# Recognizing a Helix and a Strand Edge: A Minibinder for a Glutamate Uptake Regulator

## The target and its site

The target is the glutamate uptake regulatory protein, a bacterial protein; the sequence used may be a single domain of it.

Target sequence: MRKNGVILRQVALVDPKAVGLGETFFVAVRTSKHDDDWLTAFTEAVIAIPEILEVHRLTGDIDYLLKVQVGATAKFDRIYKNLISRISLYNVTSSLSMETIKSTTALKV

The binder is a 70-residue minibinder.

Starting binder sequence: ELYLEGNRIILKGADYSALFVMVVEIVKENGLDIYFHHEFNQETKITTIVFETEEDAKEILRLLEERMRN

Predicted starting complex, target first:
Amino acid sequence: MRKNGVILRQVALVDPKAVGLGETFFVAVRTSKHDDDWLTAFTEAVIAIPEILEVHRLTGDIDYLLKVQVGATAKFDRIYKNLISRISLYNVTSSLSMETIKSTTALKV
Amino acid sequence: ELYLEGNRIILKGADYSALFVMVVEIVKENGLDIYFHHEFNQETKITTIVFETEEDAKEILRLLEERMRN
């Protein structure tokens, strides 16, 4: 039981296109102005949106990077509007993943 | 009101990610291999679609205008 910290959970890997979720977007957030209240609200907002699969706080020029997975490009607009209805984002850059060249969760241990 | 400034298509007023989605759809429908991304600046309220070149921005603006006539 205490040794389960090495293995977090088990999931099946699914081809997103095969289940109708073939579009990936990356959203980069840059802000010089955020505090603990903003960070709390941002965290709650991204957790509330299941299409946001990953959120990373980065060192460097981009403060946060979000990975959004949807079934159609038109749905990105709806997800983006949902996010900004919950939290103000300041300087935002959004990009479509045109091609996934490599994607794995397998660790070489 | 869409307008062109160099390699950028610009819309003032609010964050219009729908414009970005329209550009994504045009690029996919026409099989284009071009760099572009959406930007929004909260202070200026400017939405921008940024391209690698002015030529790409001009072509996409032309296709956007065609799409919006329909």
């Amino acid at each position: 039981m205490r040794k389960n910290g090495v293995i977090l959970r088990q999931v099946a890997l699914v081809d997103p296109k095969a289940v109708g979720l073939g579009e990936t977007f990356f959203v980069a957030v840059r802000t010089s102005k955020h505090d603990d209240d903003w960070l709390t609200a941002f965290t709650e907002a991204v957790i509330a949106i299941p299409e946001i699969l990953e959120v990373h706080r980065l060192t460097g020029d981009i403060d946060y990077l979000l990975k959004v997975q949807v079934g159609a490009t038109a749905k990105f607009d709806r997800i983006y509007k949902n996010l900004i209805s919950r939290i103000s984002l300041y300087n935002v850059t959004s990009s479509l993943s045109m091609e996934t060249i490599k994607s794995t969760t397998a660790l070489k241990v | 009101e869409l307008y062109l400034e160099g390699n950028r298509i610009i819309l003032k007023g609010a964050d219009y990610s729908a414009l970005f989605v329209m550009v994504v759809e045009i690029v996919k429908e026409n099989g284009l291999d071009i760099y572009f991304h959406h930007e929004f600046n909260q202070e200026t309220k400017i939405t921008t679609i940024v391209f690698e070149t002015e030529e790409d921005a001009k072509e996409i603006l032309r296709l956007l205008e065609e799409r919006m006539r329909n």

All the structures and binding effects described here were computed by a prediction model; none was measured in a laboratory.

The site on the target combines a helix, which presents T73, F76, D77, Y80 and K81, with neighboring strands that include E23, F25 and the stretch from N91 to L96. The starting binder met it with two elements. Its helix 1 laid F20, V21 and V24 against the target's nonpolar surface, while S17 and the backbone of A18 hydrogen-bonded to D77, E25 to T73, and K28 formed a salt bridge with E23. Its strand 3 ran beside the target's strand, with backbone hydrogen bonds from H38 to S94, F40 to V92 and Q42 to Y90.

Below, each candidate is compared with the template, meaning the best design so far.

## Helix 1 and the start of strand 3

The first candidate carried F to L at position 20 and E to S at position 25, both on helix 1. The pair was predicted to disfavor binding strongly, and the template stayed. In the template, F20 packed against F25, F76, S94 and S95, and E25 hydrogen-bonded to T73. The variant's own placement was too uncertain to read. Leucine lacks phenylalanine's aromatic ring, which may matter beside F25 and F76, but the pair cannot be separated.

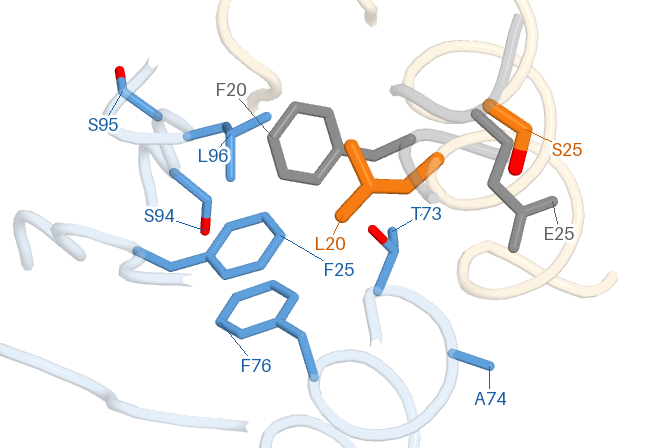
F to L at position 20 and E to S at position 25, near target residues F25, T73, F76 and S94 (old side chains gray, new ones orange, target blue). The close-ups each come from a single predicted structure, whose polar contacts are dashed; the text follows the consensus of the predictions, so the two can differ.

The next candidate paired H to Y at position 37 with H to L at position 38, on strand 3. The modelled verdict was destabilizing, and the template was kept. Y37 still packed against the target's T93. L38 kept its backbone hydrogen bond with S94 but lost the side-chain bond to S94 and the contact with Y80, since leucine's side chain is nonpolar. D15 exchanged its contacts with Y80 for a salt bridge with K81. Which change drove the result is unclear.

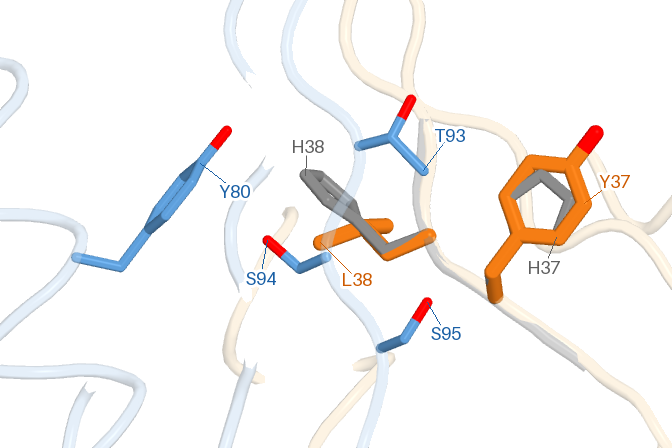
H to L at position 38 and H to Y at position 37, near target residues Y80, T93, S94 and S95.

Then came D to I at position 15, in the loop before helix 1, and V to E at position 27, on the helix. Against the template this pair was a likely loser by a wide margin, and it was set aside. D15 had hydrogen-bonded to Y80 and packed on it, while V27 only grazed M98. No dependable pose was predicted for the variant. Isoleucine removes an acidic group beside a polar patch, a plausible cost, though V27E may have contributed.

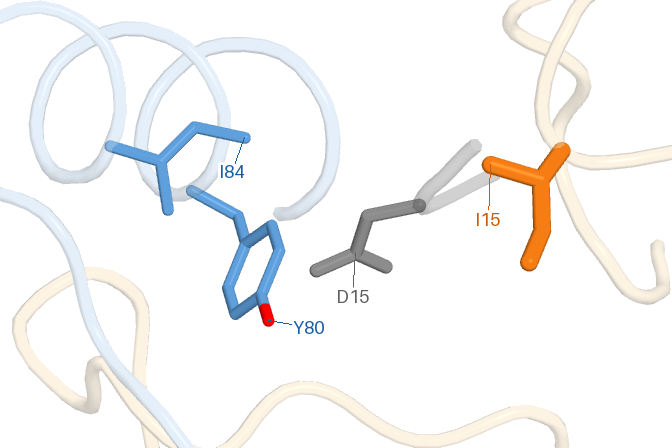
D to I at position 15, laid onto the earlier design's pose, near target residues Y80 and I84.

The following candidate combined L to I at position 11, on strand 2 and away from the target, with E to D at position 25. The complex was predicted to bind more tightly than the template, so both replacements were carried forward. D25 kept the hydrogen bond to T73 that E25 had made. Elsewhere, D15 gained contact with I84 and V21 lost F76. Aspartate is a shorter acid with the same charge, so the chemistry was conserved, and the contacts do not show where the gain arose.

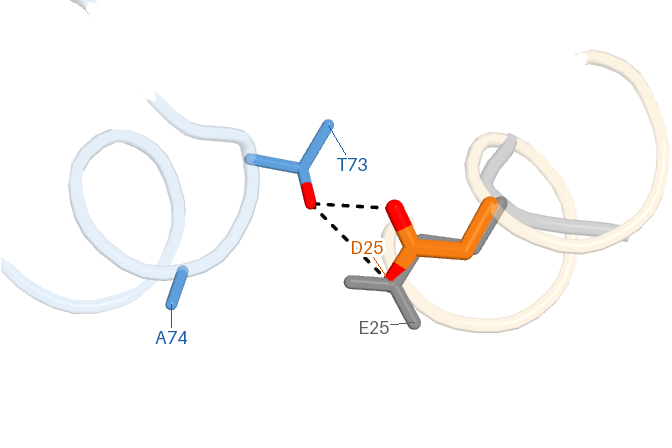
E to D at position 25, near target residues T73 and A74.

Strand 3 was revisited with H to Y at position 37 and H to Q at position 38. The binder was predicted to underperform the template, which remained in place. Y37 again packed against T93. Q38 held its backbone bond with S94 and its contact with Y80, but lost the side-chain bonds to S94. D15 also lost Y80 and I84, while E39 gained a hydrogen bond to N91. Glutamine is polar, yet it did not reproduce the histidine's contacts; either replacement could be responsible.

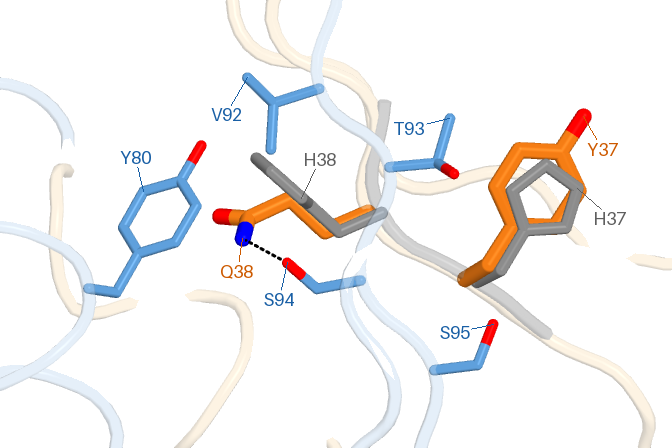
H to Q at position 38 and H to Y at position 37, near target residues Y80, V92, T93 and S94.

## The helix face and the center of strand 3

One candidate joined F to S at position 20 with F to L at position 40. The call was binding sharply down, as modelled, and the template stood. F20 had filled the nonpolar patch around F25 and F76; F40 had met V92 through its backbone. The variant's pose could not be trusted. Serine is small and polar, so it probably fills that patch poorly, but the share due to F40L is unknown.

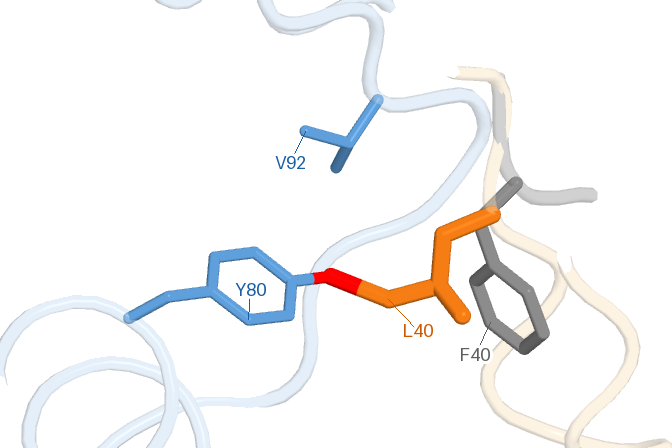
F to L at position 40, near target residues Y80 and V92.

Another made two replacements, V to T at position 24 and L to E at position 32. Together they were predicted to disfavor binding strongly, and neither was kept. V24, on helix 1, had packed on T73; L32, in the loop after it, had no steady target contact. With no reliable pose, the new contacts are unknown. Threonine is close to valine in size but adds a polar hydroxyl, which may suit this largely nonpolar position less well.

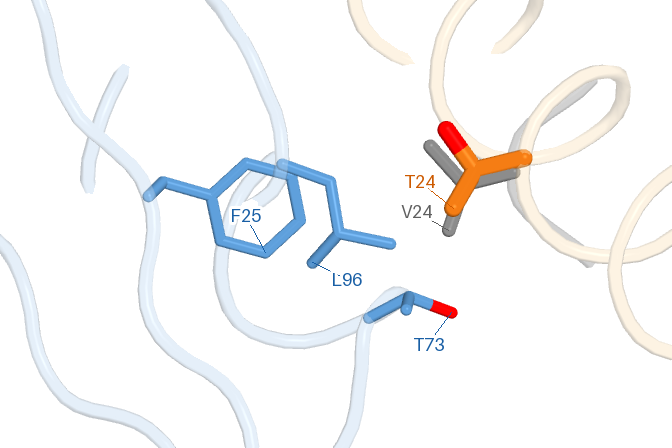
V to T at position 24, near target residues F25, T73 and L96.

Next were A to Y at position 18 and F to L at position 40. The computed verdict was strongly destabilizing, and the template was unchanged. A18 sits on helix 1, where its backbone hydrogen-bonded to D77; F40 again supplied the backbone bond with V92. The model gave no settled pose. Tyrosine is far larger than alanine and may crowd the helix against the target, though F40L came with it.

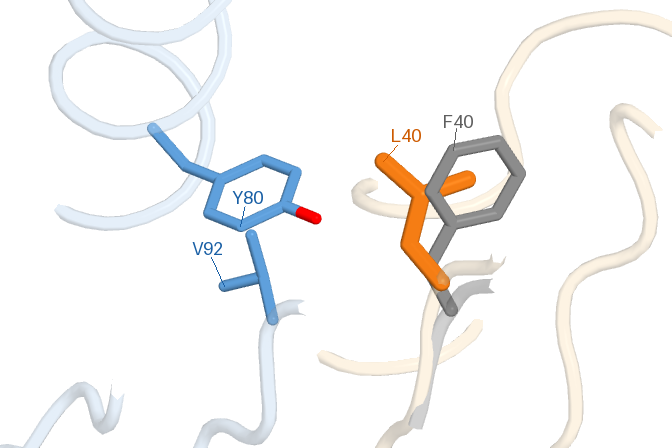
F to L at position 40, near target residues Y80 and V92.

The next candidate placed glutamine twice: D to Q at position 15 and A to Q at position 18. It was a likely heavy loser against the template, and was dropped. Q15 kept its contact with I84 but lost both the hydrogen bond to Y80 and the packing on it. Q18 retained the backbone bond to D77. Glutamine carries no charge, so losing the acid near K81 may have hurt; the bulkier side chain at 18 is another possibility.

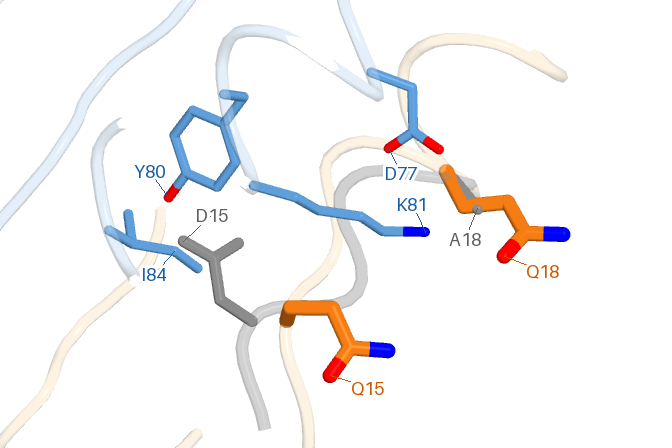
D to Q at position 15 and A to Q at position 18, near target residues D77, Y80, K81 and I84.

## Strand 3 and the loop beyond it

Strand 3 then received H to L at position 38 and F to V at position 40. The complex was predicted to bind more tightly than the template, and the pair was carried forward. L38 and V40 kept the backbone bonds with S94 and V92, though the histidine's side-chain bonds to S94 were lost. D15 left Y80 and I84 for a salt bridge with K81, close to the like-charged D77, and Y16 gained a hydrogen bond to Y80. The opposite charges of D15 and K81 may have helped, but no single contact settles the matter.

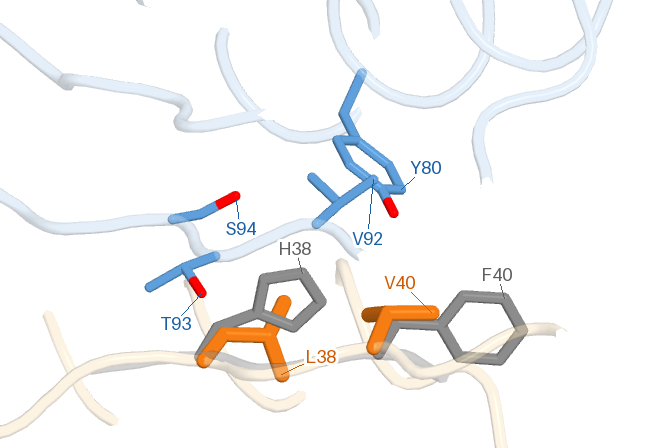
H to L at position 38 and F to V at position 40, near target residues Y80, V92, T93 and S94.

V to I at position 24 was tried with Q to M at position 42, in the loop after strand 3. The binder was predicted to underperform the template badly, so the template stayed. I24 still touched F25, T73 and L96, and M42 still met L89 and Y90, including the backbone bond with Y90. Nearby, F20 lost S95 and V21 lost F76. Isoleucine is slightly larger than valine and may have disturbed that packing, but the evidence is indirect.

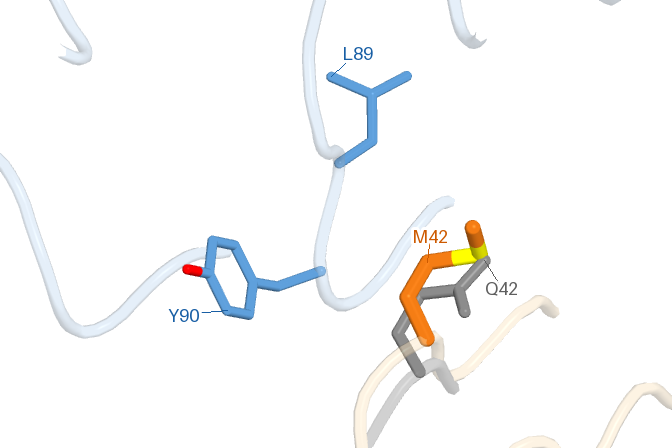
Q to M at position 42, near target residues L89 and Y90.

## The polar edge of helix 1

D to E at position 25 came with I to L at position 60, on helix 2 and away from the target. Here the call was flat: predicted binding was about the same, and the template was retained. E25 only just reached T73, where D25 had hydrogen-bonded to it. Both residues are acids, which may be why the exchange cost little.

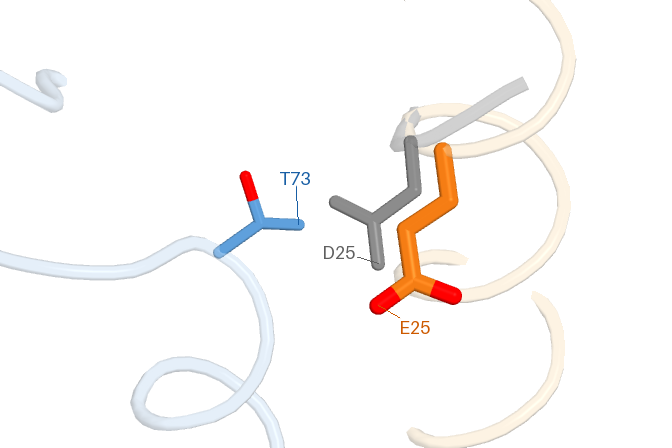
D to E at position 25, near target residue T73.

The same D to E at position 25 was then joined to Y to H at position 16, at the start of helix 1. Together they were predicted to disfavor binding strongly, and the template was kept. Yet H16 preserved both the packing and the hydrogen bond to Y80, and E25 kept its bond to T73. The contacts leave this large loss unexplained.

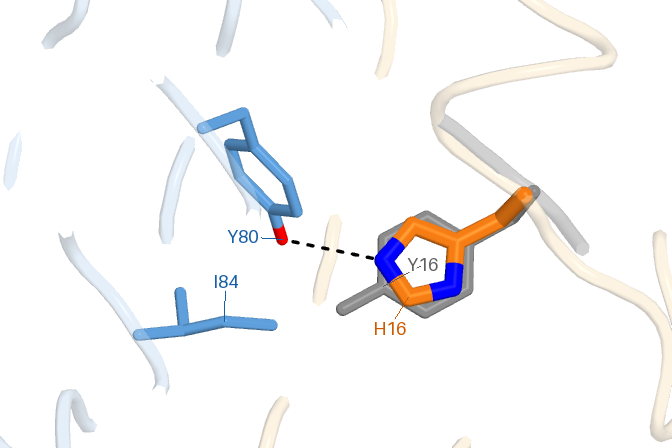
Y to H at position 16, near target residues Y80 and I84.

## Strand 3, positions 37 to 40

The next candidate carried E to D at position 39 and V to A at position 40. Its modelled verdict was strongly destabilizing, and the template held. D39 gained a hydrogen bond and packing with T93, and A40 kept the backbone bond with V92. However, L38 lost its packing on S94, V24 lost F25, and Y16 turned from Y80's hydrogen bond toward S94 and V92. Alanine is smaller than valine and may support the strand less well.

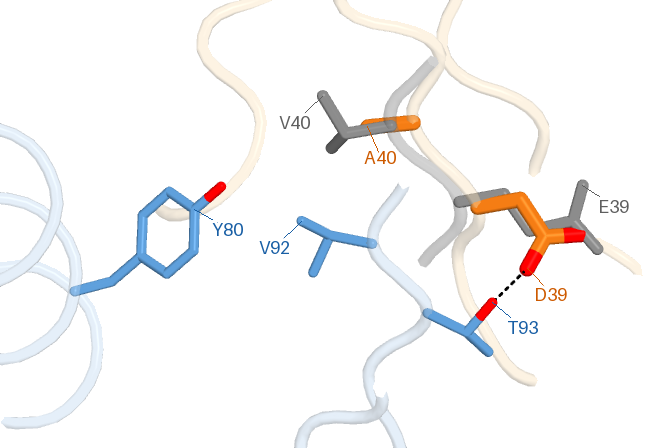
V to A at position 40 and E to D at position 39, near target residues Y80, V92 and T93.

E to D at position 39 returned, now with H to Y at position 37. Against the template this was a likely win, and both replacements were carried forward. Y37 packed on T93 as H37 had, and D39 packed there too, where E39 had made only slight contact. Y16 lost its hydrogen bond to Y80. The closer approach to T93 may have helped, but the change in contacts is small.

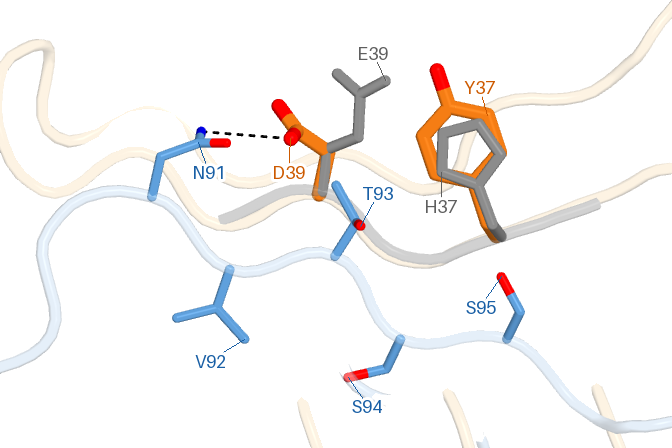
H to Y at position 37 and E to D at position 39, near target residues N91, V92, T93 and S94.

## The loop, the helix start and position 24

Q to M at position 42 was tested with K to R at position 58, on helix 2 and clear of the target. The complex was predicted to bind about as tightly as the template, which was kept. M42 retained L89, Y90 and the backbone bond, and added I84, while F20 lost S95. Because the bond with Y90 runs through the backbone, the side chain there may be open to exchange.

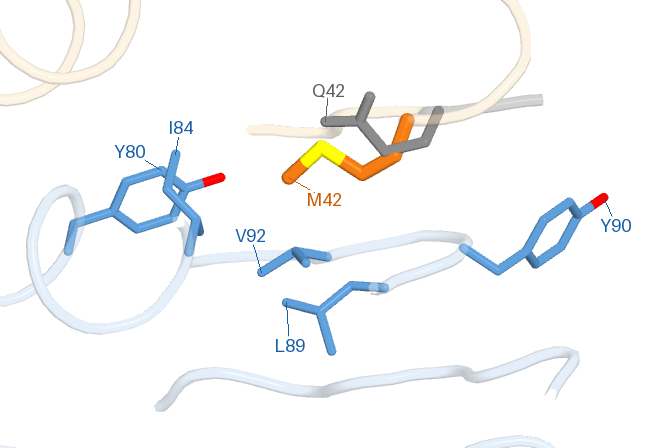
Q to M at position 42, near target residues I84, L89, Y90 and V92.

Y to H at position 16 reappeared, this time with Y to H at position 35, in a loop without steady target contact. The binder was predicted to perform much like the template, and no change was adopted. H16 packed on Y80 as Y16 had, and added a hydrogen bond to it. Both side chains are aromatic and polar, which may explain the near equality.

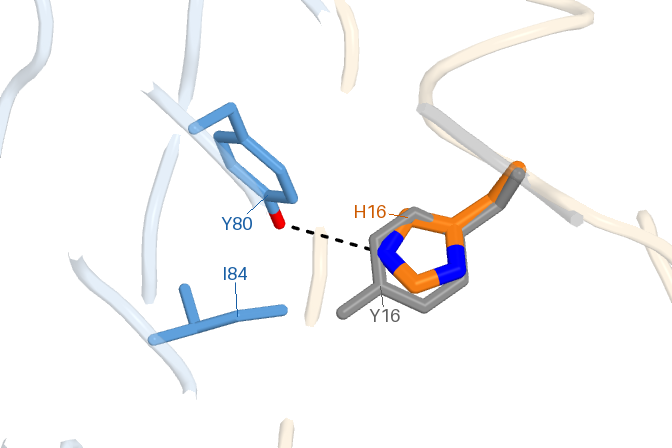
Y to H at position 16, near target residues Y80 and I84.

V to M at position 24 was paired with V to I at position 40. The call was binding sharply down, as computed, and the template stood. V24 had touched F25, T73 and L96, and V40 had bonded to V92 through its backbone. No trustworthy pose emerged. Methionine is longer and more flexible than valine and may fit the space poorly, but V40I could share the blame.

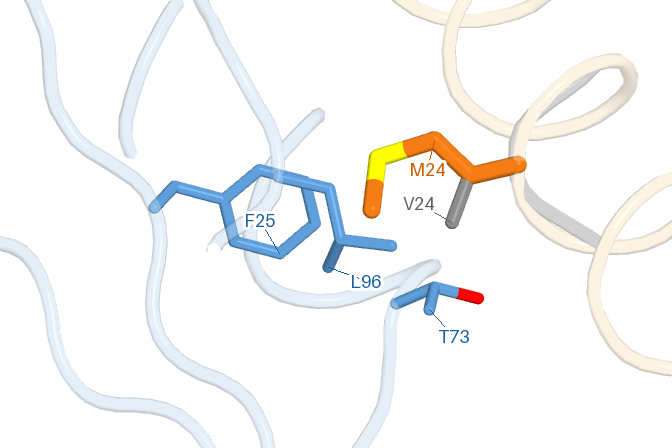
V to M at position 24, laid onto the earlier design's pose, near target residues F25, T73 and L96.

The best design overall was therefore the template that carried L11I, E25D, H37Y, H38L, E39D and F40V. It was predicted to bind far better than the starting binder, with a confidently modelled interface.

Final binder sequence: ELYLEGNRIIIKGADYSALFVMVVDIVKENGLDIYFYLDVNQETKITTIVFETEEDAKEILRLLEERMRN

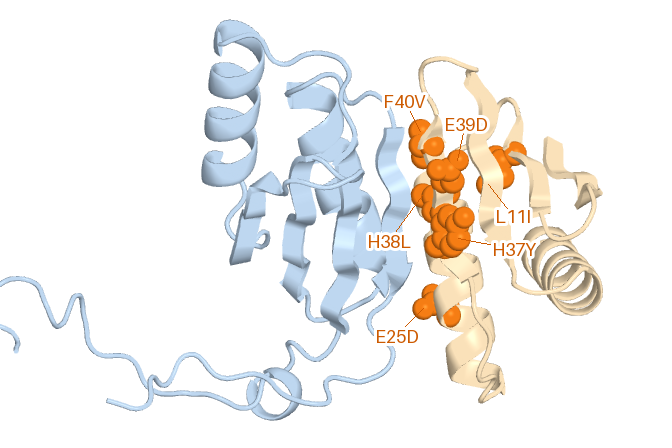
The whole final complex, with the target in pale blue, the binder in pale orange, and the side chains that differ from the start as orange spheres.

## What this target wants from a binder

The predictions favor a nonpolar helix face. Position 20 appears to want phenylalanine against the target's F25 and F76, and position 24 valine against F25, T73 and L96. Leucine or serine at 20, and threonine, isoleucine or methionine at 24, appeared only in pairs that lost heavily. The case at 24 is the firmer one, since Q42M, the partner of V24I, later proved neutral with another partner.

Around that face, polar groups should match the target's. An acid at position 15 suits K81, and an acid at 25 suits T73, with aspartate and glutamate nearly interchangeable there. Position 18 seems to want a small residue, its backbone meeting D77. Position 16 accepts tyrosine or histidine against Y80, though histidine failed in one pairing. S17, V21 and K28 kept their roles but were never varied.

Strand 3 should keep its backbone pairing with S94, V92 and Y90. Valine is the favored choice at 40; leucine, alanine and isoleucine all sat in losing pairs. Leucine at 38 succeeded alongside V40 but not alongside F40 with Y37, so these neighbors are best chosen together. Tyrosine at 37 and aspartate at 39 did well as a pair beside T93, and position 42 tolerates glutamine or methionine.

What the predictions advise against is bulk at 18, loss of the acid at 15, and any change of size or polarity at 24. Most of these replacements were tested in pairs, so each is a strong suspicion rather than an isolated effect.